# Side-chain replacements in a minibinder against a cupin

The target was a cupin from Actinomycetes.

Target sequence: MFDDSGKADMSALIHLPHRTVTGDLEAAGRRAGADSGDPRLKTLAADSGTDAQVGVWECEPGGWPVVDRPDTETCYIVSGRAKITDDQTGRVVEVGAGDFVVLPPGWTGRWDVVETLRKVYTIF

Starting binder sequence: MYELLYRKAKRAAYGFVTPGEMVRIEKLEARLIASSPSPTFEADVLFENFESGEIKLERFIIEL

Predicted complex (target, then binder):
């Protein structure tokens, strides 16, 4: 018998159409660890069928430090604005709609969301 | 084998945090409970919610 123990889900594509990415998301509490603001989160997680987290995430203005990230994140900014401070290089990068960001394992810095920001992310 | 088990344990632990948040595995203890049709483990996983610092200990069934 060929393996049918749920691997069918892992072979199917995942599609979040534009209307879903830009549409209503579910309230998901507050961003834990914020040291400025008290930003609320909204999210829509997709079941990738893989080891990766995939979804849409939205955050109100606020800021937080990031110390020694455990995983890689790639994200595409759908809307909003933030400043990302990269401790490795001393750069402050301003991000907004259309930008693509990669945060590797070990990364240390901070995010400061200036206008409610929505991103599509993959974390692995 | 431990690398794949580790990745799947991390994936399972993601179910205990807000989507888009991360975990850090602090300790993973696993025992094989079936070999067929695929290796299946019972894993005790101690993990930290990276964003909040909260620690949880959970038991997962993980099929490789």
């Amino acid at each position: 018998m060929f393996d049918d123990s749920g691997k069918a889900d892992m072979s199917a594509l995942i599609h979040l159409p534009h209307r879903t990415v830009t549409g209503d998301l579910e309230a998901a509490g507050r961003r834990a660890g914020a040291d400025s603001g008290d930003p609320r989160l909204k999210t829509l997680a997709a079941d990738s069928g893989t080891d990766a987290q995939v979804g849409v995430w939205e955050c109100e203005p606020g800021g937080w430090p990031v110390v020694d990230r455990p995983d890689t994140e790639t994200c595409y900014i759908v809307s909003g604005r933030a400043k990302i401070t990269d401790d490795q290089t001393g750069r402050v990068v301003e991000v907004g709609a259309g930008d693509f960001v990669v945060l590797p394992p070990g990364w240390t810095g901070r995010w400061d969301v200036v206008e409610t920001l929505r991103k599509v992310y993959t974390i692995f | 084998m431990y690398e794949l088990l580790y990745r799947k344990a991390k994936r399972a632990a993601y179910g205990f945090v807000t989507p888009g948040e991360m975990v850090r595995i602090e300790k993973l203890e696993a025992r094989l409970i079936a070999s067929s049709p695929s290796p299946t483990f019972e894993a005790d996983v101690l993990f930290e919610n990276f964003e909040s610092g909260e620690i949880k200990l959970e038991r997962f069934i993980i099929e490789l």

All structures and binding effects described here were predicted by computation, and none was measured.

## Candidate 1: K8Y

The replacement K8Y, in the binder's first helix, had a negative predicted effect. It exchanged a flexible cation for an aromatic ring. Neither this candidate nor the starting binder could be placed reliably on the target, so contacts offered no explanation. The starting sequence remained the working design.

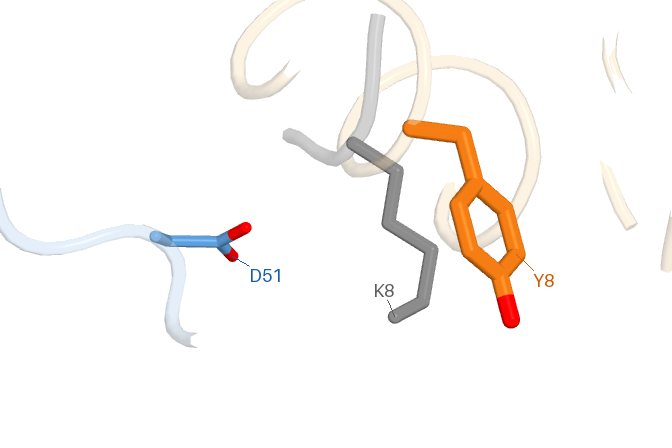
Binder replacement K8Y near target D51, with the old side chain in gray, the new one in orange and the target in blue. Only one of the repeated predictions is pictured each time, with dashes for its possible hydrogen bonds; the text follows the consensus of the predictions, so the two can differ.

## Candidate 2: K10I and F50Y

K10I in the first helix was paired with F50Y in a binder loop, and the predicted effect was negative. One removed a charge, while the other added a hydroxyl to a ring. The binding geometry stayed uncertain, and neither replacement was kept.

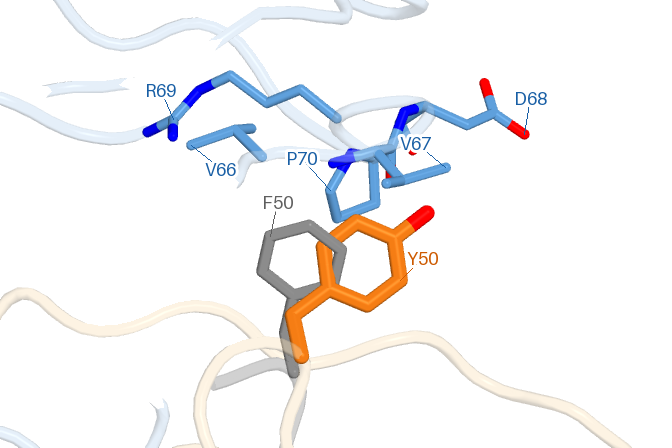
Binder replacement F50Y beside target residues V66 to P70.

## Candidate 3: E51D

Shortening an acidic loop residue of the binder through E51D had a positive predicted effect. The complex now had a well-defined arrangement, in which binder D51 lay against target R31 and formed a salt bridge with it. Aspartate carries the same charge as glutamate with one methylene fewer, so the benefit may have come from a better-placed, less mobile carboxylate. This candidate became the working design.

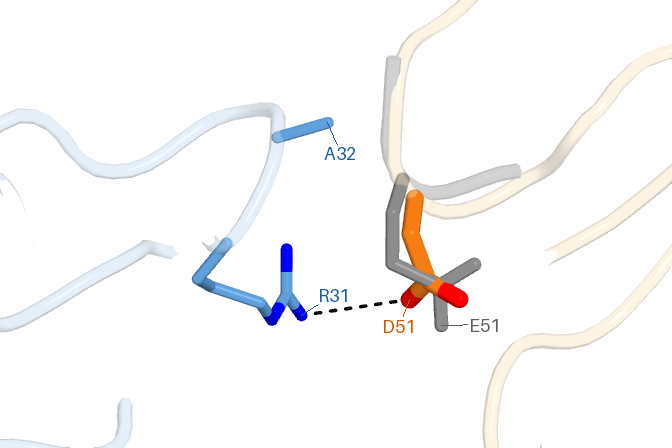
Binder replacement E51D with target R31 and A32.

## Candidate 4: K8Y

On the new working design, the predicted effect of K8Y was negative. Neither lysine nor tyrosine at this helix position held a persistent contact with the target. Nearby, however, binder R11 lost its salt bridge to target D47 and came to rest against target T50. The cost may therefore have been indirect, and lysine was retained.

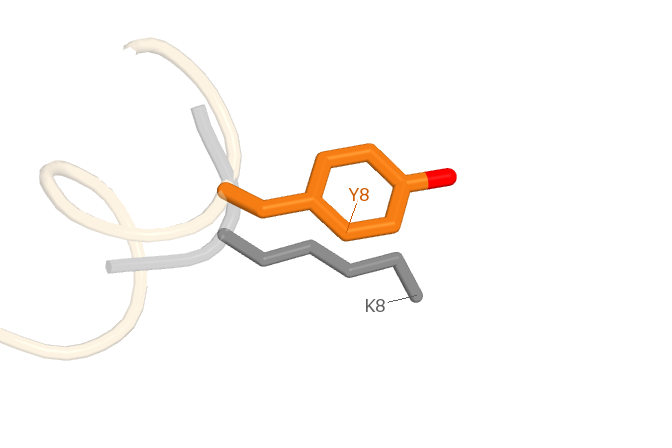
Binder replacement K8Y, with no target residue near enough to be drawn.

## Candidate 5: E21G, R24L and D51E

Together, E21G, R24L and D51E had a strongly negative predicted effect, and the binder no longer had a dependable placement. Its loop residue E21 had only grazed target A32 and L41. R24, in the binder's first strand, had made a salt bridge to target D68, hydrogen-bonded to that residue's backbone and leaned on target P70. Leucine could supply neither polar interaction, while D51E undid the earlier gain. The damage could not be divided among the three, and all were discarded.

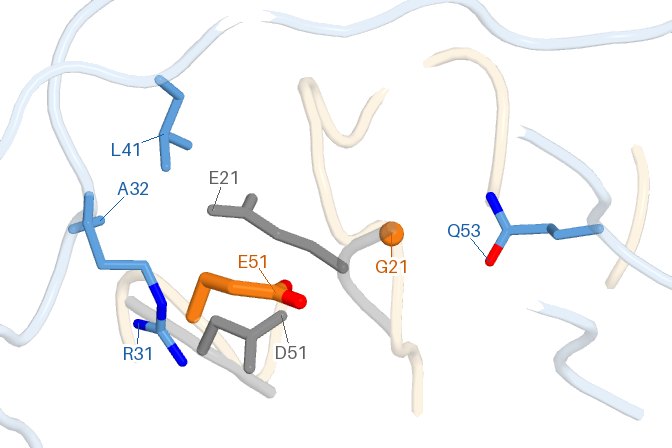
Binder replacements D51E and E21G, overlaid on the earlier design's pose, with target R31, A32, L41 and Q53.

## Candidate 6: Y14K

Y14K, in the binder's first helix, gave a negative predicted effect. The tyrosine had rested against target Q53 and hydrogen-bonded to target D71. Lysine might in principle have paired with that aspartate, but no trustworthy arrangement emerged. A nearby opposite charge was apparently not enough, and tyrosine stayed.

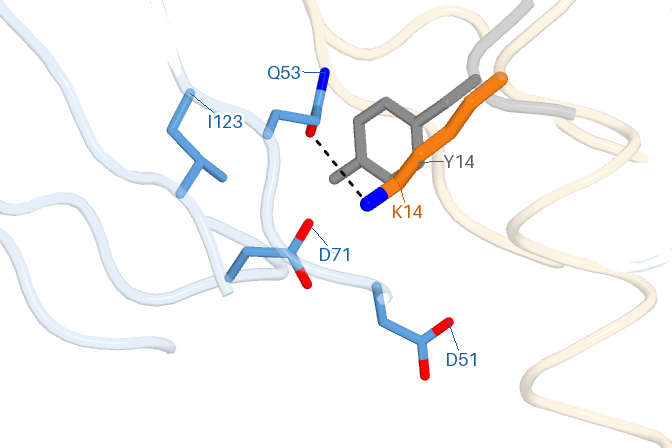
Binder replacement Y14K among target D51, Q53, D71 and I123.

## Candidate 7: R24M

Made alone in the binder's first strand, R24M was negative in its predicted effect and was dropped. Methionine preserved a long side chain that could plausibly cover target P70, but it lacked the guanidinium group that had engaged both the carboxylate and the backbone of target D68. The binder's position became uncertain, suggesting that those polar interactions helped to anchor it.

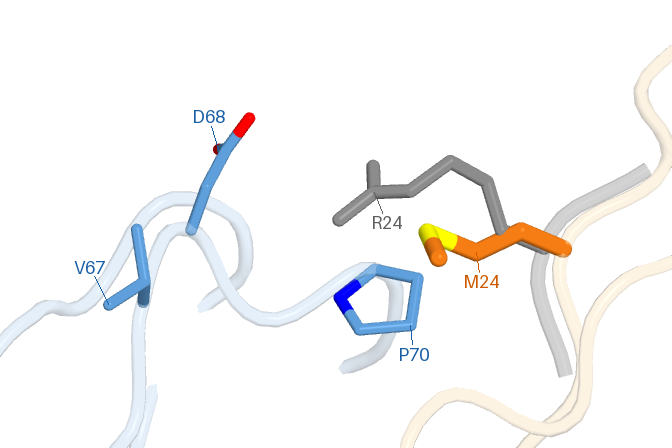
Binder replacement R24M with target V67, D68 and P70.

## Candidate 8: K10E, R11N and E21L

The helix replacements K10E and R11N, combined with E21L in a loop, produced a strongly negative predicted effect. Binder K10 and R11 had formed salt bridges with target D71 and D47, respectively. Reversing one charge and removing the other probably spoiled the match to this acidic surface, although E21L may also have contributed. The candidate had no reliable docking geometry and was set aside.

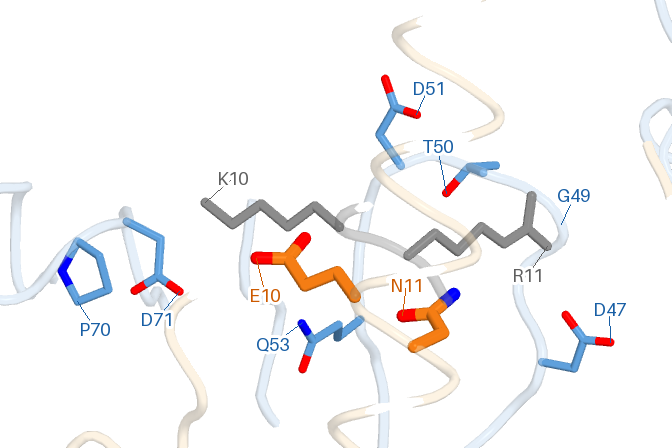
Binder replacements R11N and K10E near target residues including D47, D51, P70 and D71.

## Candidate 9: F50H

For the binder loop replacement F50H, the predicted effect was positive. Phenylalanine had lain along target residues V66 to P70. Histidine touched less of that stretch, but kept the contact with P70 and added a hydrogen bond to the V67 backbone. A polar ring may have suited the available backbone of this target loop better than a hydrocarbon ring.

Other contacts shifted too. Binder K8 formed a salt bridge with target D51, and binder R11 settled against the same residue. Binder K10 traded its bridge to target D71 for a hydrogen bond to the backbone of target P70. Binder Y14 lost its hydrogen bond to D71, and binder M22 left target I123. F50H was carried forward.

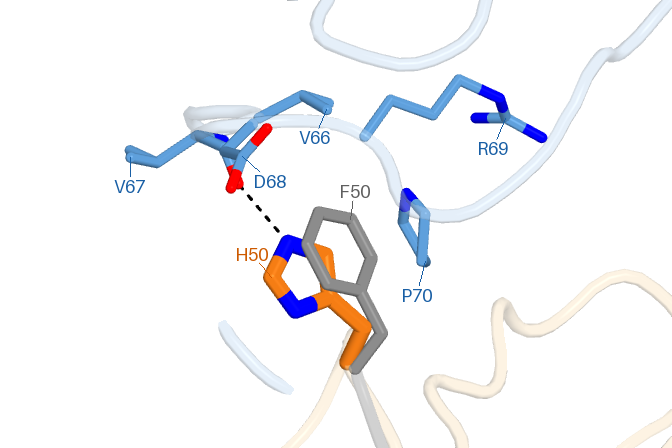
Binder replacement F50H alongside target V66, V67, D68, R69 and P70.

## Candidate 10: Y14R and M22P

A strongly negative predicted effect followed from Y14R in the helix and M22P in a loop. Binder Y14 had contacted target Q53, while binder M22 had nestled against target V66, R69 and P70. Proline shortened that reach and constrained the backbone, which may explain why the complex became ill-defined, but the arginine could also have been responsible. Both were rejected.

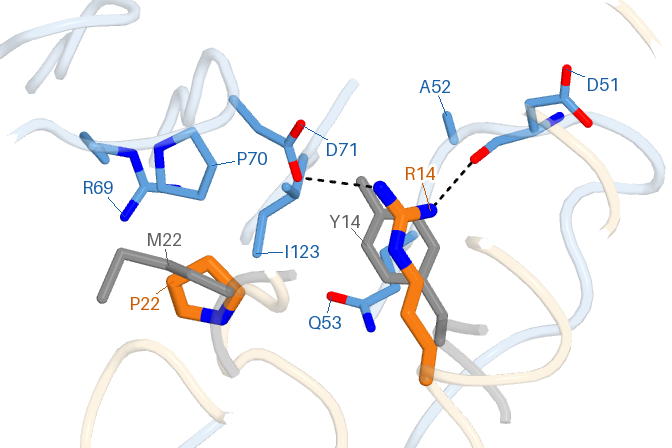
Binder replacements Y14R and M22P near target residues including Q53, R69, P70 and D71.

## Candidate 11: V23I

V23I added one carbon to a side chain in the binder's first strand, and its predicted effect was strongly negative. Valine and isoleucine alike only brushed target P70 and D71. Elsewhere, binder K8 lost its salt bridge to target D51, binder R11 gained contact with target G49 and T50, and binder Y14 recovered its hydrogen bond to target D71. These mixed changes did not explain so large a penalty. The working design kept valine.

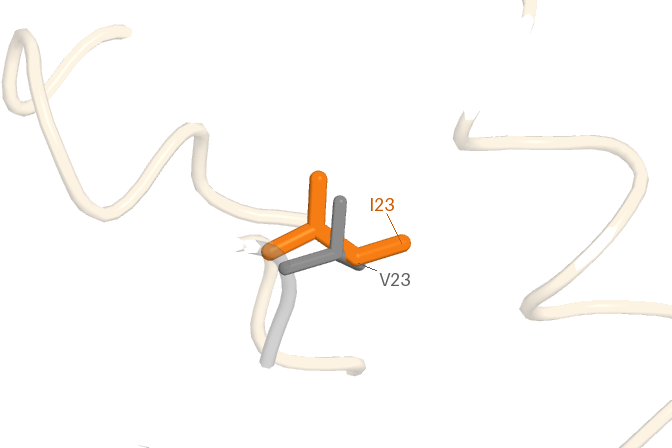
Binder replacement V23I, with no target residue within drawing range.

## Candidate 12: T18I

The binder loop replacement T18I had a negative predicted effect and was not adopted. Threonine had skimmed target A28, L41 and Q53, whereas isoleucine sat firmly against A28 and L41. Hydrogen bonds also appeared from binder Y14 to target D71 and from the binder's D51 backbone to target R31. However, binder K8 lost its salt bridge to target D51, binder R11 lost its packing there, and binder K10 lost its bond to the target P70 backbone. These losses along the helix may have outweighed the gains.

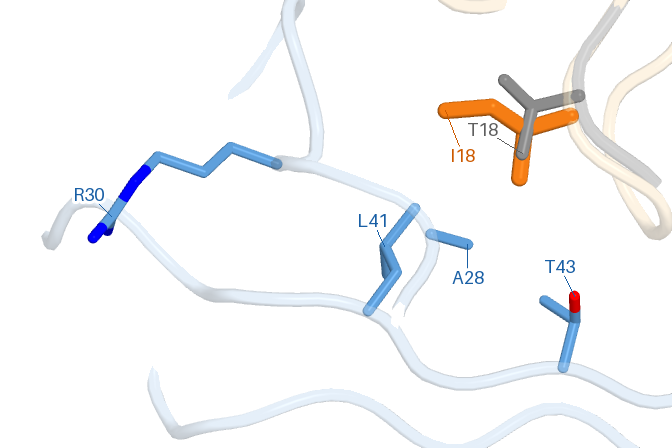
Binder replacement T18I with target A28, R30, L41 and T43.

## Candidate 13: K8Y, Y14Q and V23I

When K8Y, Y14Q and V23I were introduced together, the predicted effect was positive. Binder Q14 preserved the contact with target Q53 and added a hydrogen bond to the backbone of target D51. Binder Y8 gave up the lysine's salt bridge to that aspartate, but binder K10 took over the pairing, leaving the target P70 backbone. Binder R11 gained a hydrogen bond to the target G49 backbone, while binder I23 remained peripheral.

K8Y and V23I had each been unfavorable alone, which made glutamine a plausible contributor, although no candidate isolated it. All three entered the working design.

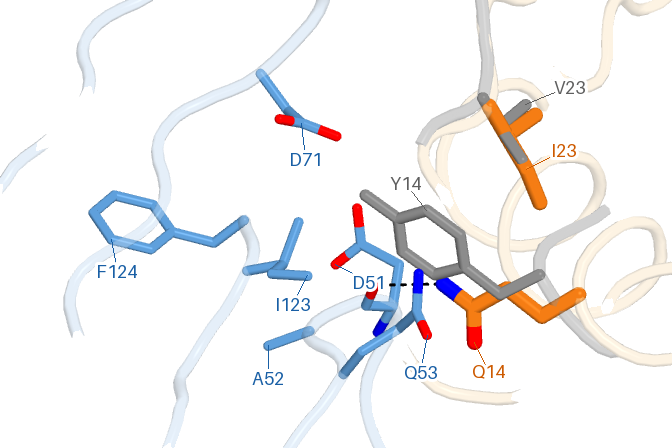
Binder replacements Y14Q and V23I near target residues including D51, A52, Q53 and D71.

## Candidate 14: A13V and T18I

A13V in the helix and T18I in the following loop had a positive predicted effect, and both were retained. Binder position 13 made no lasting target contact with either side chain. Binder I18 again fitted against the nonpolar target residues A28 and L41, this time without the loss of helix contacts, and binder Y8 came against target K7. The revised helix may have accommodated isoleucine better, but the part played by A13V could not be separated.

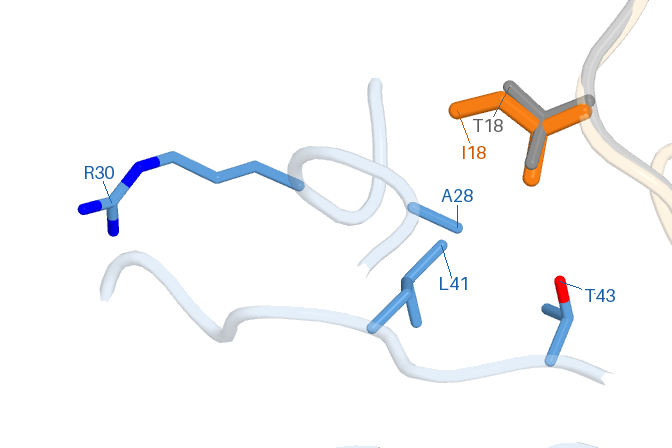
Binder replacement T18I beside target A28, R30, L41 and T43.

## Candidate 15: I18Y and R24K

The predicted effect of I18Y with R24K was negative. In the binder loop, tyrosine kept contact with target A28 but lost L41. In the strand, lysine still lay against target P70 but made neither of arginine's polar interactions with target D68, despite having the same charge. Binder P19 gained contact with target T43, and binder Y8 parted from target K7. Either replacement could have caused the decline, and neither was kept.

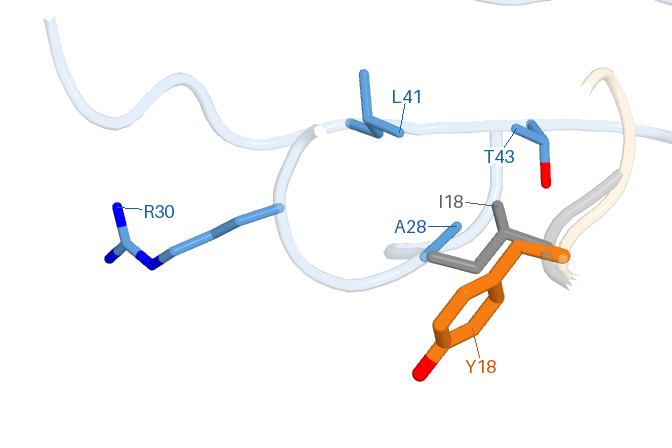
Binder replacement I18Y with target A28, R30, L41 and T43.

## Candidate 16: Q14I and M22W

Combining Q14I in the helix with M22W in the loop gave a strongly negative predicted effect. Isoleucine could not reproduce glutamine's hydrogen bond to the target D51 backbone, and rigid tryptophan may have fitted poorly where methionine had met target V66, R69 and P70. With no credible model of the new complex, both explanations remained tentative. The working design was unchanged.

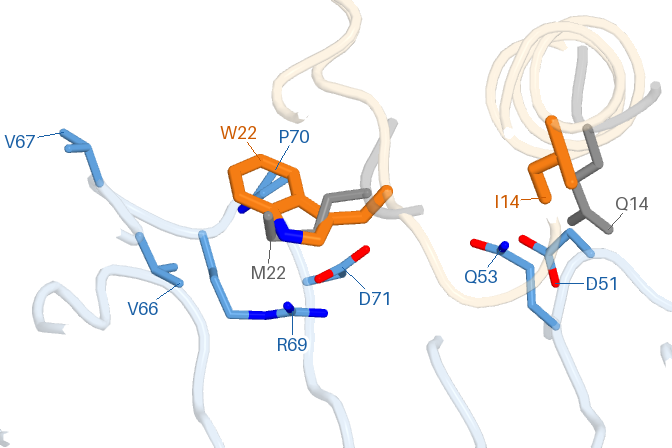
Binder replacements M22W and Q14I near target residues including D51, Q53, V66, R69 and P70.

## The resulting design and the target's preferences

Candidate 14 was the best overall, carrying K8Y, A13V, Y14Q, T18I, V23I, F50H and E51D. Relative to the start, their combined predicted effect was strongly positive, and the interface was modelled with confidence.

Final binder sequence: MYELLYRYAKRAVQGFVIPGEMIRIEKLEARLIASSPSPTFEADVLFENHDSGEIKLERFIIEL

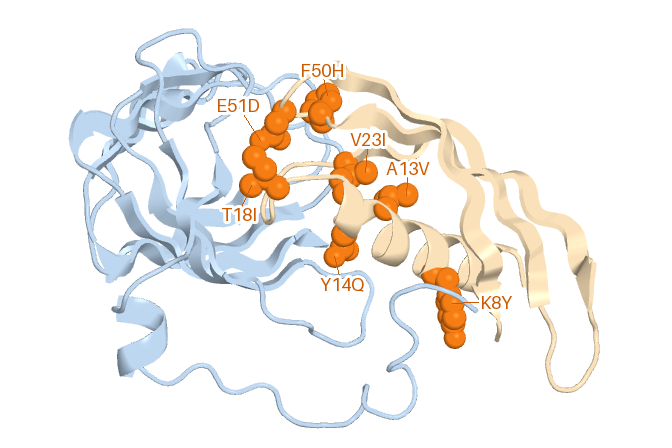
The whole final complex, with the target in pale blue, the binder in pale orange and side chains that differ from the start as orange spheres.

The predictions favored a binder that complemented the charges of the target's loops. This meant cations at binder positions 10 and 11, facing target D51 and D47, arginine at position 24 for target D68, and aspartate at position 51 for target R31. They also favored polar side chains able to bond to the target's backbone: binder Q14 reached that of D51, and binder H50 those of V67 and D68.

Nonpolar contacts came from medium-sized side chains. Binder M22 covered target V66, R69 and P70, while binder I18 covered target A28 and L41, although isoleucine was favored only alongside other changes. The backbone of binder G20 and E21 hydrogen-bonded to target Q53, and binder I61 lay against target M1 and paired with the backbone of target F2.

The predictions disfavored replacing binder R24 or placing a cation at position 14. They also went against combinations that stripped the positive charges from positions 10 and 11, put tyrosine at position 18, or put proline or tryptophan at position 22. Added bulk at positions 8, 18 and 23 was unfavorable alone, and was favored only in combinations that kept the binder's helix engaged with the target loop from D47 to D51.